The target is the archaeal cell division protein SepF.

Target sequence: MQKESEKTIYLKAYPIKSYEEVKKVKDDVQAGNIVIIRFTPLVKKSLDELSKSVEELYKFVMSTGGDIARLGEDRIVITPPGIRIYREGGLKY

Starting nanobody, numbered sequentially along the chain: QVQLQESGGGLVQPGGSLRLSCAASGFTDDVTIMSWVRQAPGEGREWVSSILTRSGETYYDDSVKGRFTIARDNVKNTLYLLMDSLKSDDTAVYYCTTILLYDGRVRLPVVWGQGTQVTVSS

Folding the sequences together gives this model.
């Protein structure tokens, strides 16, 4: 019997407090995990850092083929390739 | 496309009160967070307070907590900052800002108003 590598996909949720933490988010997603970030601490720190962080994450998913979307008012979900975020009727968020 | 215009600033004595208003026009359904940010002369921008537009959850910098109240009129798309117990350290230009999210791709353009001056003089 071939040993089936049962890949565990984690859903990791954590706040992002600085632009520098974008690297951790990208690394977690590149490892095949779904990441939910709460960006409220960045709003408190710097709206410019928030914009920079989200733009970099957007570019990251465009390059990897993953997905990115708002989850509620203050969270963003980022997924690796093969995991898409369902959008009812094709509605934009 | 979204435009923000602040009003309500002025000169007050320490311990005084002001109400700032921020009228939003061109508003889209993608606005999720509205904030007040201030900038004192020679200083960087300092976040003051935020409100989540759908839940109404509010956040305050520690320096203003208990003295300032952020509120939003959902019908008029107007953001308020009620400022009580004003101190000289509160002297700044106050900006209204908003974060926009739209379409299936997350984008966070930050829209800024022109600012309103608050001066607290002893």
């Amino acid at each position: 019997m071939q040993k089936e590598s049962e890949k565990t996909i984690y859903l990791k949720a954590y706040p992002i407090k600085s632009y520098e933490e974008v690297k951790k988010v990208k690394d977690d997603v590149q490892a095949g995990n779904i990441v939910i970030i709460r960006f409220t601490p960045l709003v408190k720190k710097s709206l410019d850092e928030l914009s920079k962080s989200v733009e970099e994450l957007y570019k990251f998913v465009m390059s990897t083929g993953g997905d990115i979307a708002r989850l509620g008012e203050d969270r963003i979900v980022i997924t690796p390739p093969g995991i898409r975020i369902y959008r009812e009727g094709g509605l934009k968020y | 496309q979204v435009q923000l215009q602040e009003s309500g600033g002025g000169l007050v004595q320490p311990g005084g009160s002001l109400r700032l208003s921020c009228a939003a026009s061109g508003f889209t359904d993608d606005v999720t967070i509205m904030s007040w940010v201030r900038q004192a002369p020679g200083e960087g921008r300092e976040w003051v307070s935020s409100i989540l537009t759908r839940s109404g959850e509010t956040y305050y910098d520690d320096s203003v907590k208990g003295r300032f109240t952020i509120a939003r009129d959902n019908v008029k798309n107007t953001l308020y900052l009620l400022m009580d117990s004003l101190k000289s350290d509160d002297t700044a230009v106050y900006y209204c800002t908003t974060i926009l999210l739209y379409d299936g791709r997350v984008r966070l353009p930050v829209v800024w108003g022109q600012g309103t001056q608050v001066t607290v003089s002893s």

Every structure and effect described here is computed rather than measured.

Q: Does S50->N + L101->V + G104->A weaken or strengthen the nanobody's predicted grip on SepF?

A: It weakens it. Originally, the binder's L101 in CDR3 rests against target R70, while S50 in CDR2 and G104 in CDR3 only graze SepF. The variant cannot be placed reliably, and no single mutation can be blamed. The starting design remains the reference, meaning the best design so far, on which each variant is built.

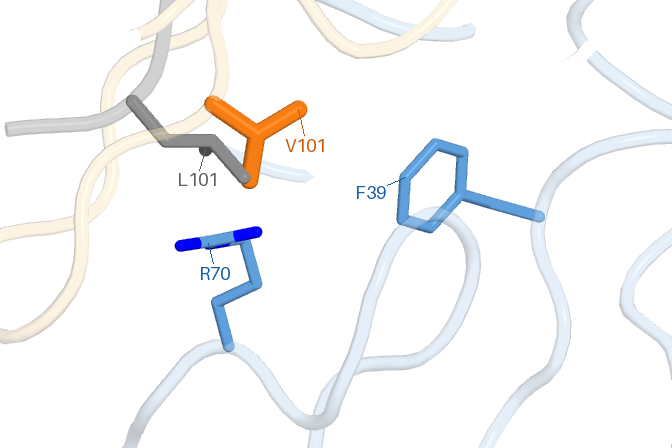
L101->V near target F39 and R70, with the old side chain gray, the new one orange and target residues blue. Throughout, dashed lines are the polar contacts of just the one model drawn; the discussion ignores those that don't recur across predictions.

Q: How does the R105->P variant fare against the reference?

A: It is predicted to fare better, and becomes the reference. This CDR3 proline keeps arginine's contact with target Y58 and adds Y93. Nearby, binder G104 gains a backbone hydrogen bond to Y93, and binder L101 and L108 reach target I76 and F39, respectively. Proline restricts the backbone, so it may steady a loop shape that fits this surface.

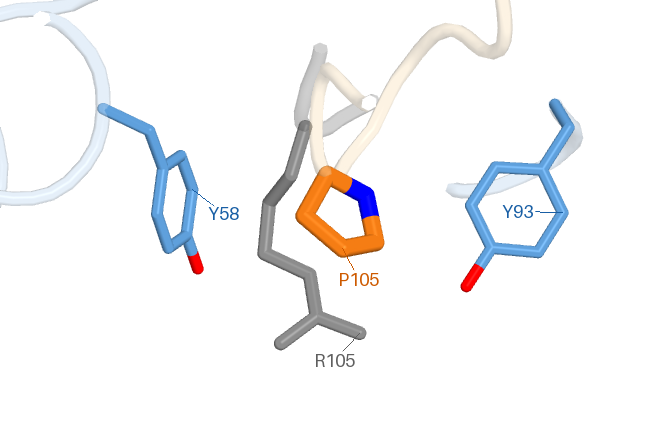
R105->P beside target Y58 and Y93.

Q: Should L108->M be considered a gain-of-binding variant?

A: No, predicted binding is about the same, so leucine stays. At this CDR3 position, both residues lie against target F39, L50 and V54 and make a backbone hydrogen bond to S51. Some contacts shift elsewhere, but the greasy patch seems equally content with either hydrophobic side chain.

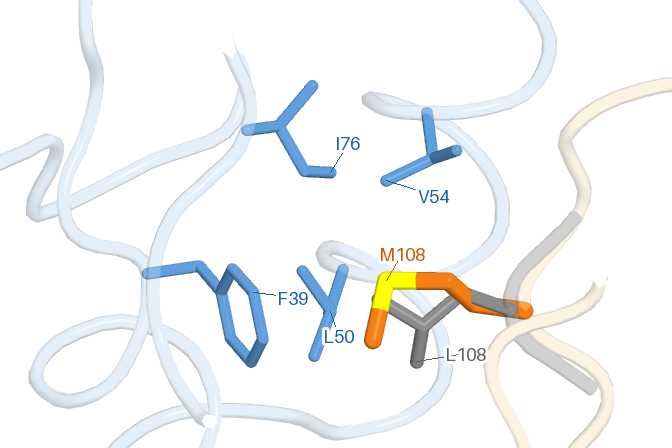
L108->M among target F39, L50, V54 and I76.

Q: Does I33->K + V110->Y bind more tightly than the reference?

A: No, predicted binding is far weaker. In the reference, I33 in CDR1 meets target V43, and V110 in CDR3 meets target L47. The variant has no dependable modelled complex. Putting a charged lysine against a hydrophobic valine is a plausible cost, though this pair cannot separate the two mutations.

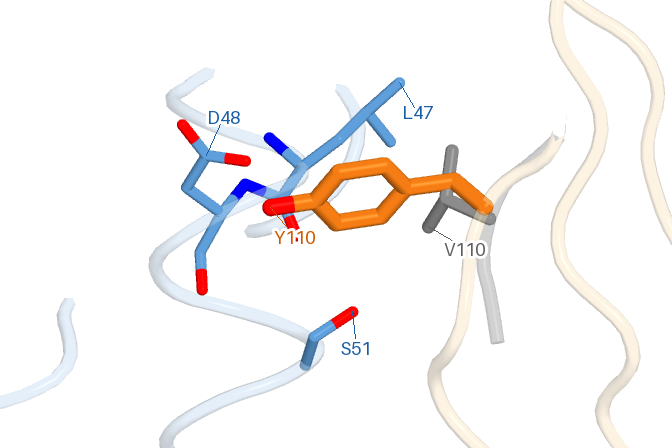
V110->Y, laid onto the reference's pose, near target L47, D48 and S51.

Q: Can P105->W be regarded as beneficial for engaging the target?

A: No, it is predicted to be highly detrimental. The binder's proline sits against target Y58 and Y93, whereas the tryptophan variant finds no convincing placement. An aromatic ring might seem a natural partner for two tyrosines, but its bulk, perhaps together with a looser backbone, may disrupt the loop's fit.

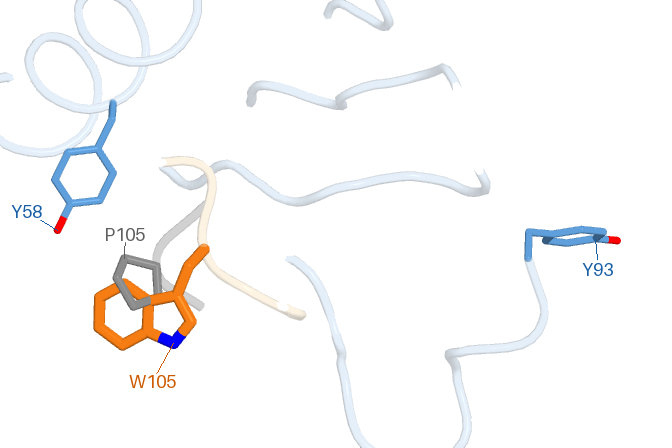
P105->W beside target Y58 and Y93.

Q: If we introduce L101->D + V106->W + V110->W, should we expect the binder to improve?

A: No, expect a steep decline. In the reference's CDR3, L101 contacts target F39, R70 and I76, V106 covers target I68 and A69, and V110 touches target L47. No reliable arrangement emerges for the variant. Aspartate could in principle pair with R70, but it removes hydrophobic surface, and two tryptophans may crowd the interface.

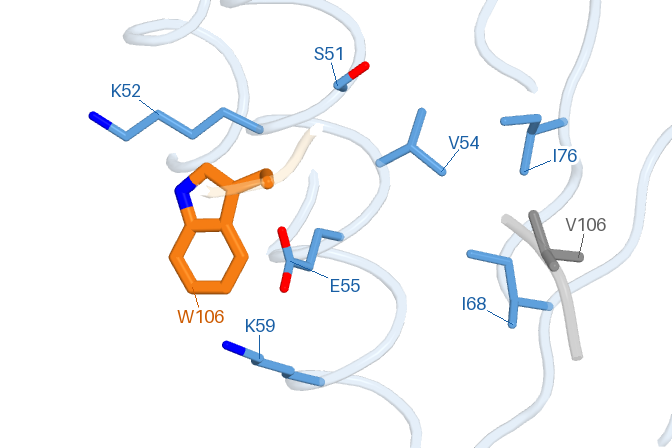
V106->W, overlaid on the reference's pose, near target V54, E55, I68 and I76.

Q: Does I99->V + G104->R loosen or tighten the binder's grip?

A: It tightens the predicted grip, and both CDR3 mutations enter the reference. Shortening binder residue 99 shifts its contacts from target V43 and L47 to L50, while binder I33 picks up target F39. The new R104 loses glycine's backbone hydrogen bond to target Y93 and only brushes L91 and K92. These exchanges do not clearly explain the gain.

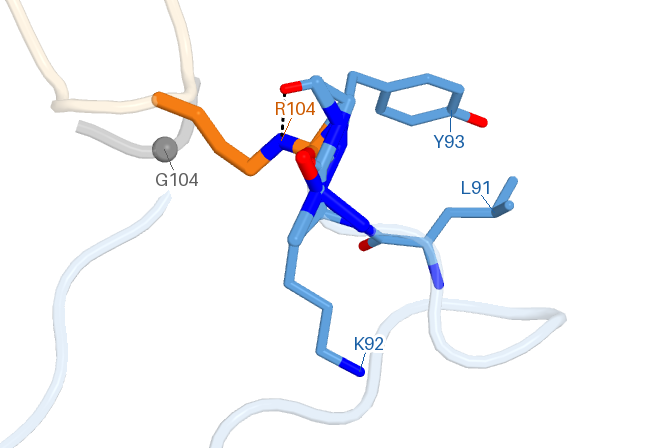
G104->R near target L91, K92 and Y93.

Q: How does L52->F compare with the reference?

A: It fares worse in the prediction. In CDR2, phenylalanine keeps leucine's contact with target E73 and adds T40 and D74. However, the binder's CDR1 pays a price: D30 loses its salt bridge to target R70, and T32 and I33 lose their contacts with target E73 and F39. Those losses may outweigh the ring's wider reach.

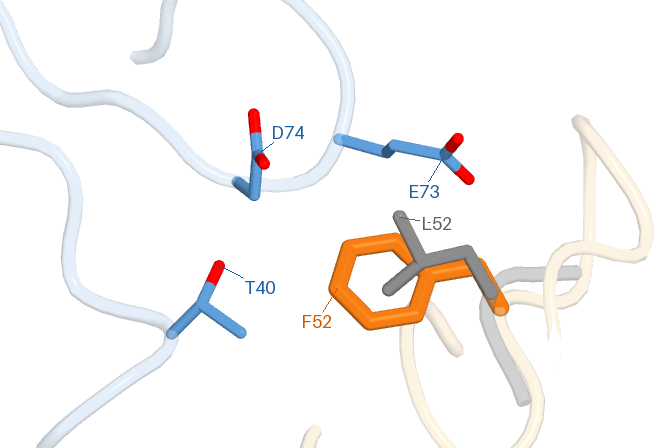
L52->F beside target T40, E73 and D74.

Q: Does L52->F + E57->R + V106->L count as a gain-of-binding variant?

A: Yes, it gains predicted binding and becomes the reference. Binder F52 lies against target E73 and D74, and R57 in CDR2 forms a salt bridge with E73, where glutamate had no lasting contact. Binder L106 keeps valine's hold on target I68 and A69 and extends to V54 and I76. CDR1 again loses contacts. Since L52->F alone hurts, the complementary charge, the fuller hydrophobic packing or both probably compensate.

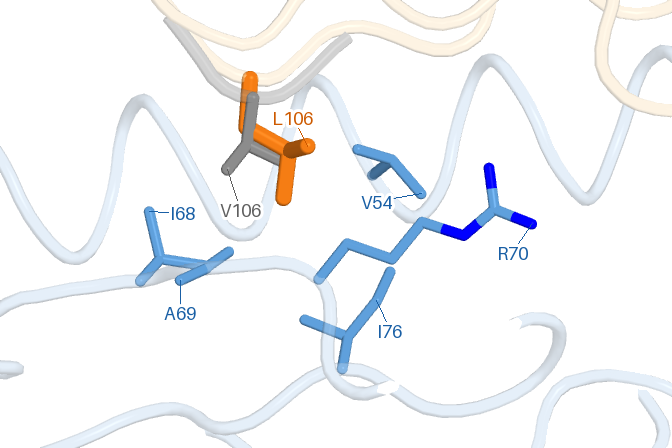
V106->L among target V54, I68, A69, R70 and I76.

Q: Does the V110->Y variant bind SepF more tightly than the reference?

A: No, computed binding is essentially unchanged, and valine stays. Tyrosine retains target L47, reaches S51 and hydrogen bonds to D48, while binder Y59 loses target K44. A larger footprint need not bring an advantage. Tyrosine's tolerance here also suggests that I33->K drove the earlier paired loss, although the reference has since changed.

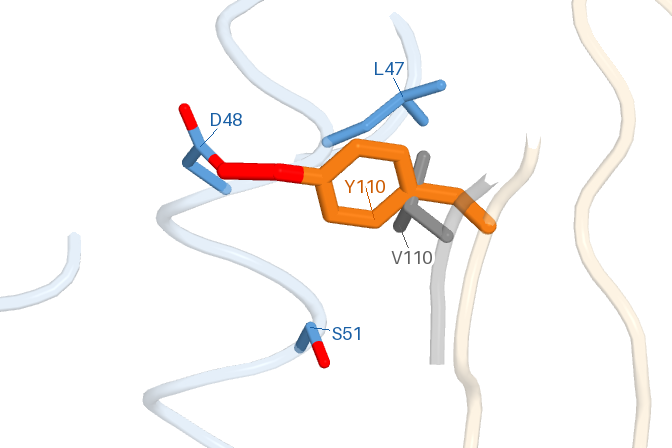
V110->Y beside target L47, D48 and S51.

Q: Is P105->R + V110->I beneficial for engaging SepF?

A: No, the modelled effect is strongly detrimental. Proline rests on target Y58, but arginine hardly reaches it. Binder I110 adds target S51 to the existing L47 contact, and binder D103 gains a salt bridge with target R70, yet neither rescues the variant. Given the earlier benefit of R105->P alone, reversing it is the likelier cause.

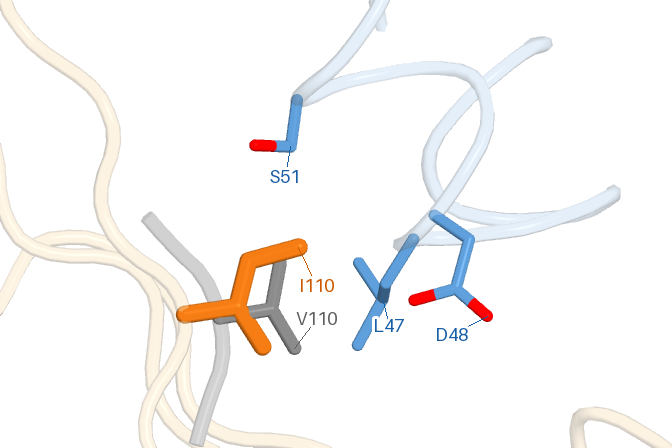
V110->I beside target L47, D48 and S51.

Q: Should we expect an improvement from S55->M + P105->I + L108->T?

A: No, expect no meaningful change, so the reference stands. In CDR2, M55 replaces serine's hydrogen bond to target E73 with packing and a backbone hydrogen bond, while binder R57 loses its salt bridge. Binder I105 lets go of target Y58. Binder T108 gives up target F39 and L50 but adds hydrogen bonds to S51 and E55. The new polar contacts may offset the losses.

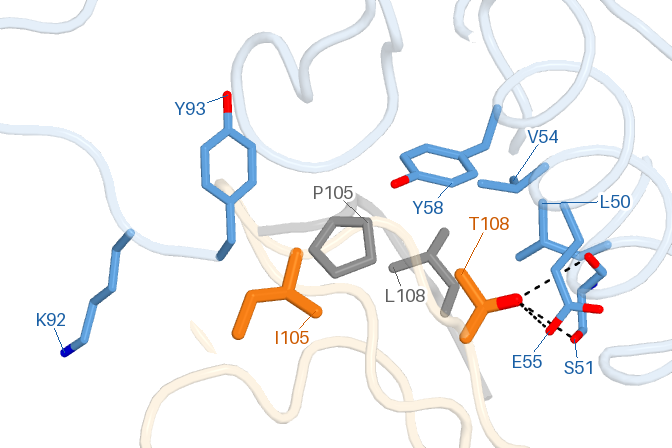
L108->T + P105->I near target S51, V54, E55, Y58 and Y93.

Q: Does L106->I + V110->I strengthen or weaken the hold on the target?

A: It weakens the predicted hold. Binder residue 106 trades target V54 for Y58 and R70, while residue 110 keeps target L47 and adds S51. Isoleucine branches closer to the backbone than leucine and may fit less well at 106, but neither mutation is tested alone.

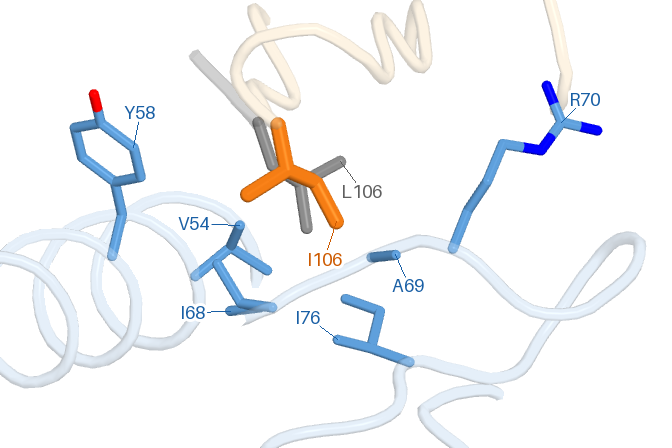
L106->I among target V54, Y58, I68, A69, R70 and I76.

Q: How does S35->M + V110->F fare against the reference?

A: It is predicted to fare far worse, with no trustworthy placement on SepF. In the reference, the small S35 in CDR1 skims target V43 and L47, and binder V110 also meets L47. Because the similarly sized tyrosine is tolerated at 110, crowding from methionine at 35 is a reasonable suspicion.

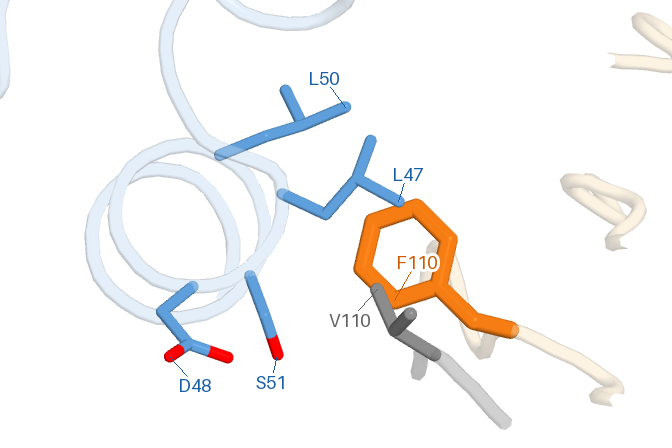
V110->F near target L47, D48, L50 and S51.

Q: Is Y59->K a gain-of-binding mutation?

A: No, it loses predicted binding. The CDR2 tyrosine lies against target K44, whereas lysine contacts T40 instead. An aromatic ring can cushion the hydrocarbon stem of K44, while a second positive charge is probably a poorer neighbor.

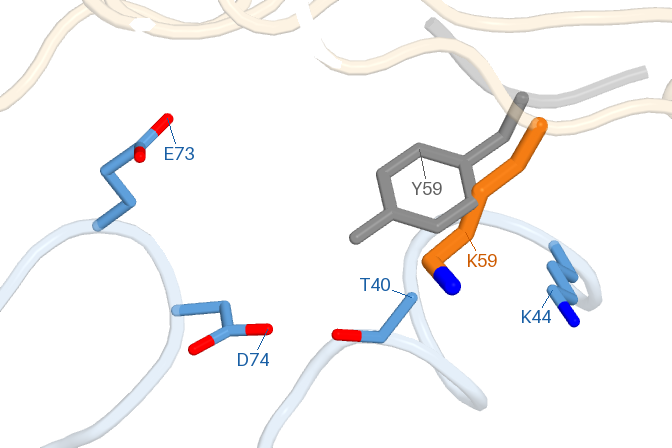
Y59->K near target T40, K44, E73 and D74.

Q: Does R104->Y bind more tightly than the reference?

A: No, modelled binding is about equal, and arginine stays. The side chain moves from target Y93 to R87, and binder D103 gains a salt bridge with target R70. This position appears able to use different partners with little consequence.

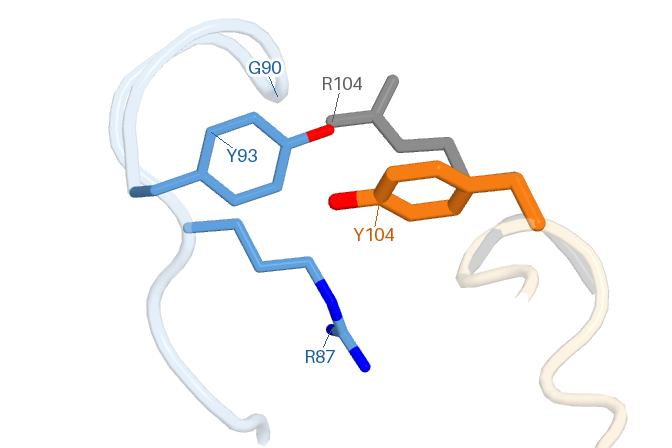
R104->Y near target R87, G90 and Y93.

Q: Can S35->I + L106->W be regarded as helpful for binding?

A: No, it is predicted to be very harmful. Binder I35 presses against target V43 and L47, which serine only grazes. Binder W106 keeps all of leucine's partners and adds target Y58 and R70. The added contacts do not explain the decline, though the larger side chains may overfill the available space.

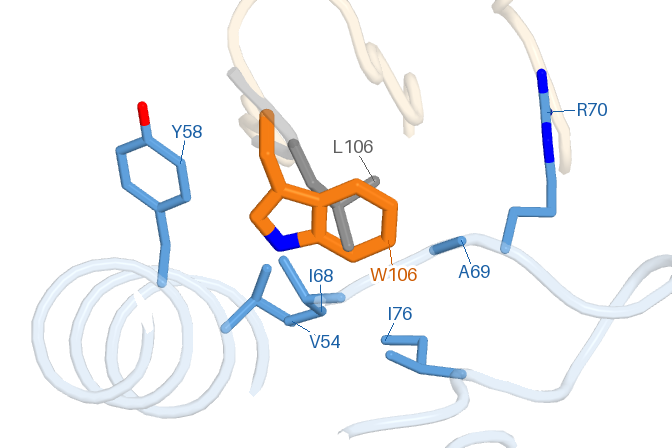
L106->W among target V54, Y58, I68, A69, R70 and I76.

Q: If we introduce V31->T + I33->V, should the binder improve?

A: Yes, improvement is expected, and both CDR1 mutations join the reference. Binder residue 31 has no persistent target contact before or after, and V33 keeps isoleucine's contact with target V43. Over in CDR3, R104 gains a hydrogen bond to the backbone of target E88 and settles against R87, despite their like charges. The benefit may be indirect, as the local contacts do not account for it.

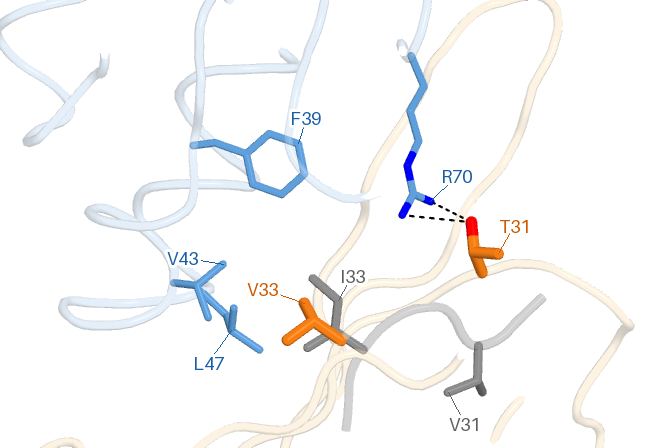
I33->V + V31->T with target F39, V43, L47 and R70.

Q: Does P105->R + L106->I weaken or strengthen the grip on SepF?

A: It weakens the computed grip. Binder R105 again makes only glancing contact with target Y58, and I106 retains target V54 while losing I68, A69, R70 and I76. Binder R104 loses its hydrogen bond to target E88, and binder R107 its salt bridge to target E55, suggesting that this whole stretch of CDR3 sits less well.

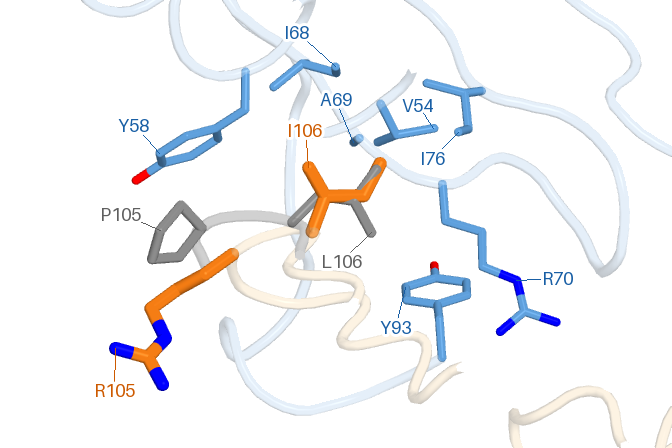
L106->I + P105->R near target V54, Y58, I68, I76 and Y93.

The best design overall carries V31->T + I33->V + L52->F + E57->R + I99->V + G104->R + R105->P + V106->L. It has a confidently modelled interface and is predicted to bind far better than the starting nanobody.

Final sequence: QVQLQESGGGLVQPGGSLRLSCAASGFTDDTTVMSWVRQAPGEGREWVSSIFTRSGRTYYDDSVKGRFTIARDNVKNTLYLLMDSLKSDDTAVYYCTTVLLYDRPLRLPVVWGQGTQVTVSS

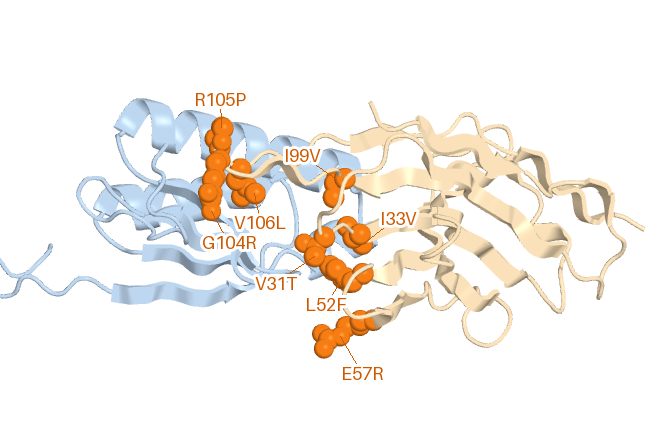
The final complex, with the target pale blue, the binder pale orange and side chains that differ from the start as orange spheres.

The predictions favor a binder whose CDR3 lays medium-sized hydrophobic side chains across SepF's helix and strand surfaces. That means leucine at 106 against target V54, I68, A69 and I76, leucine or methionine at 108 against target L50 and V54, and leucine at 101 against target R70. Valines at 99 and 110 suffice to cover target L47. Proline at 105, beside target Y58, has the clearest individual support, while binder positions 104 and 110 each accept tyrosine without gain.

Outside CDR3, the favored design has a small hydrophobic residue at 33 facing target V43 and tyrosine at 59 against target K44. Binder F52 and S55 meet the acidic target E73 through packing and a hydrogen bond. F52 is favored only in company with R57 and L106, and R57's salt bridge does not persist in the final model.

The predictions argue against arginine or tryptophan at binder position 105 and lysine at 59. With less certainty, because these mutations come in combinations, they also disfavor charge at 33 or 101, bulk at 35, and isoleucine or tryptophan at 106. Across this surface, side chains that fit appear to matter more than side chains that simply touch more of the target.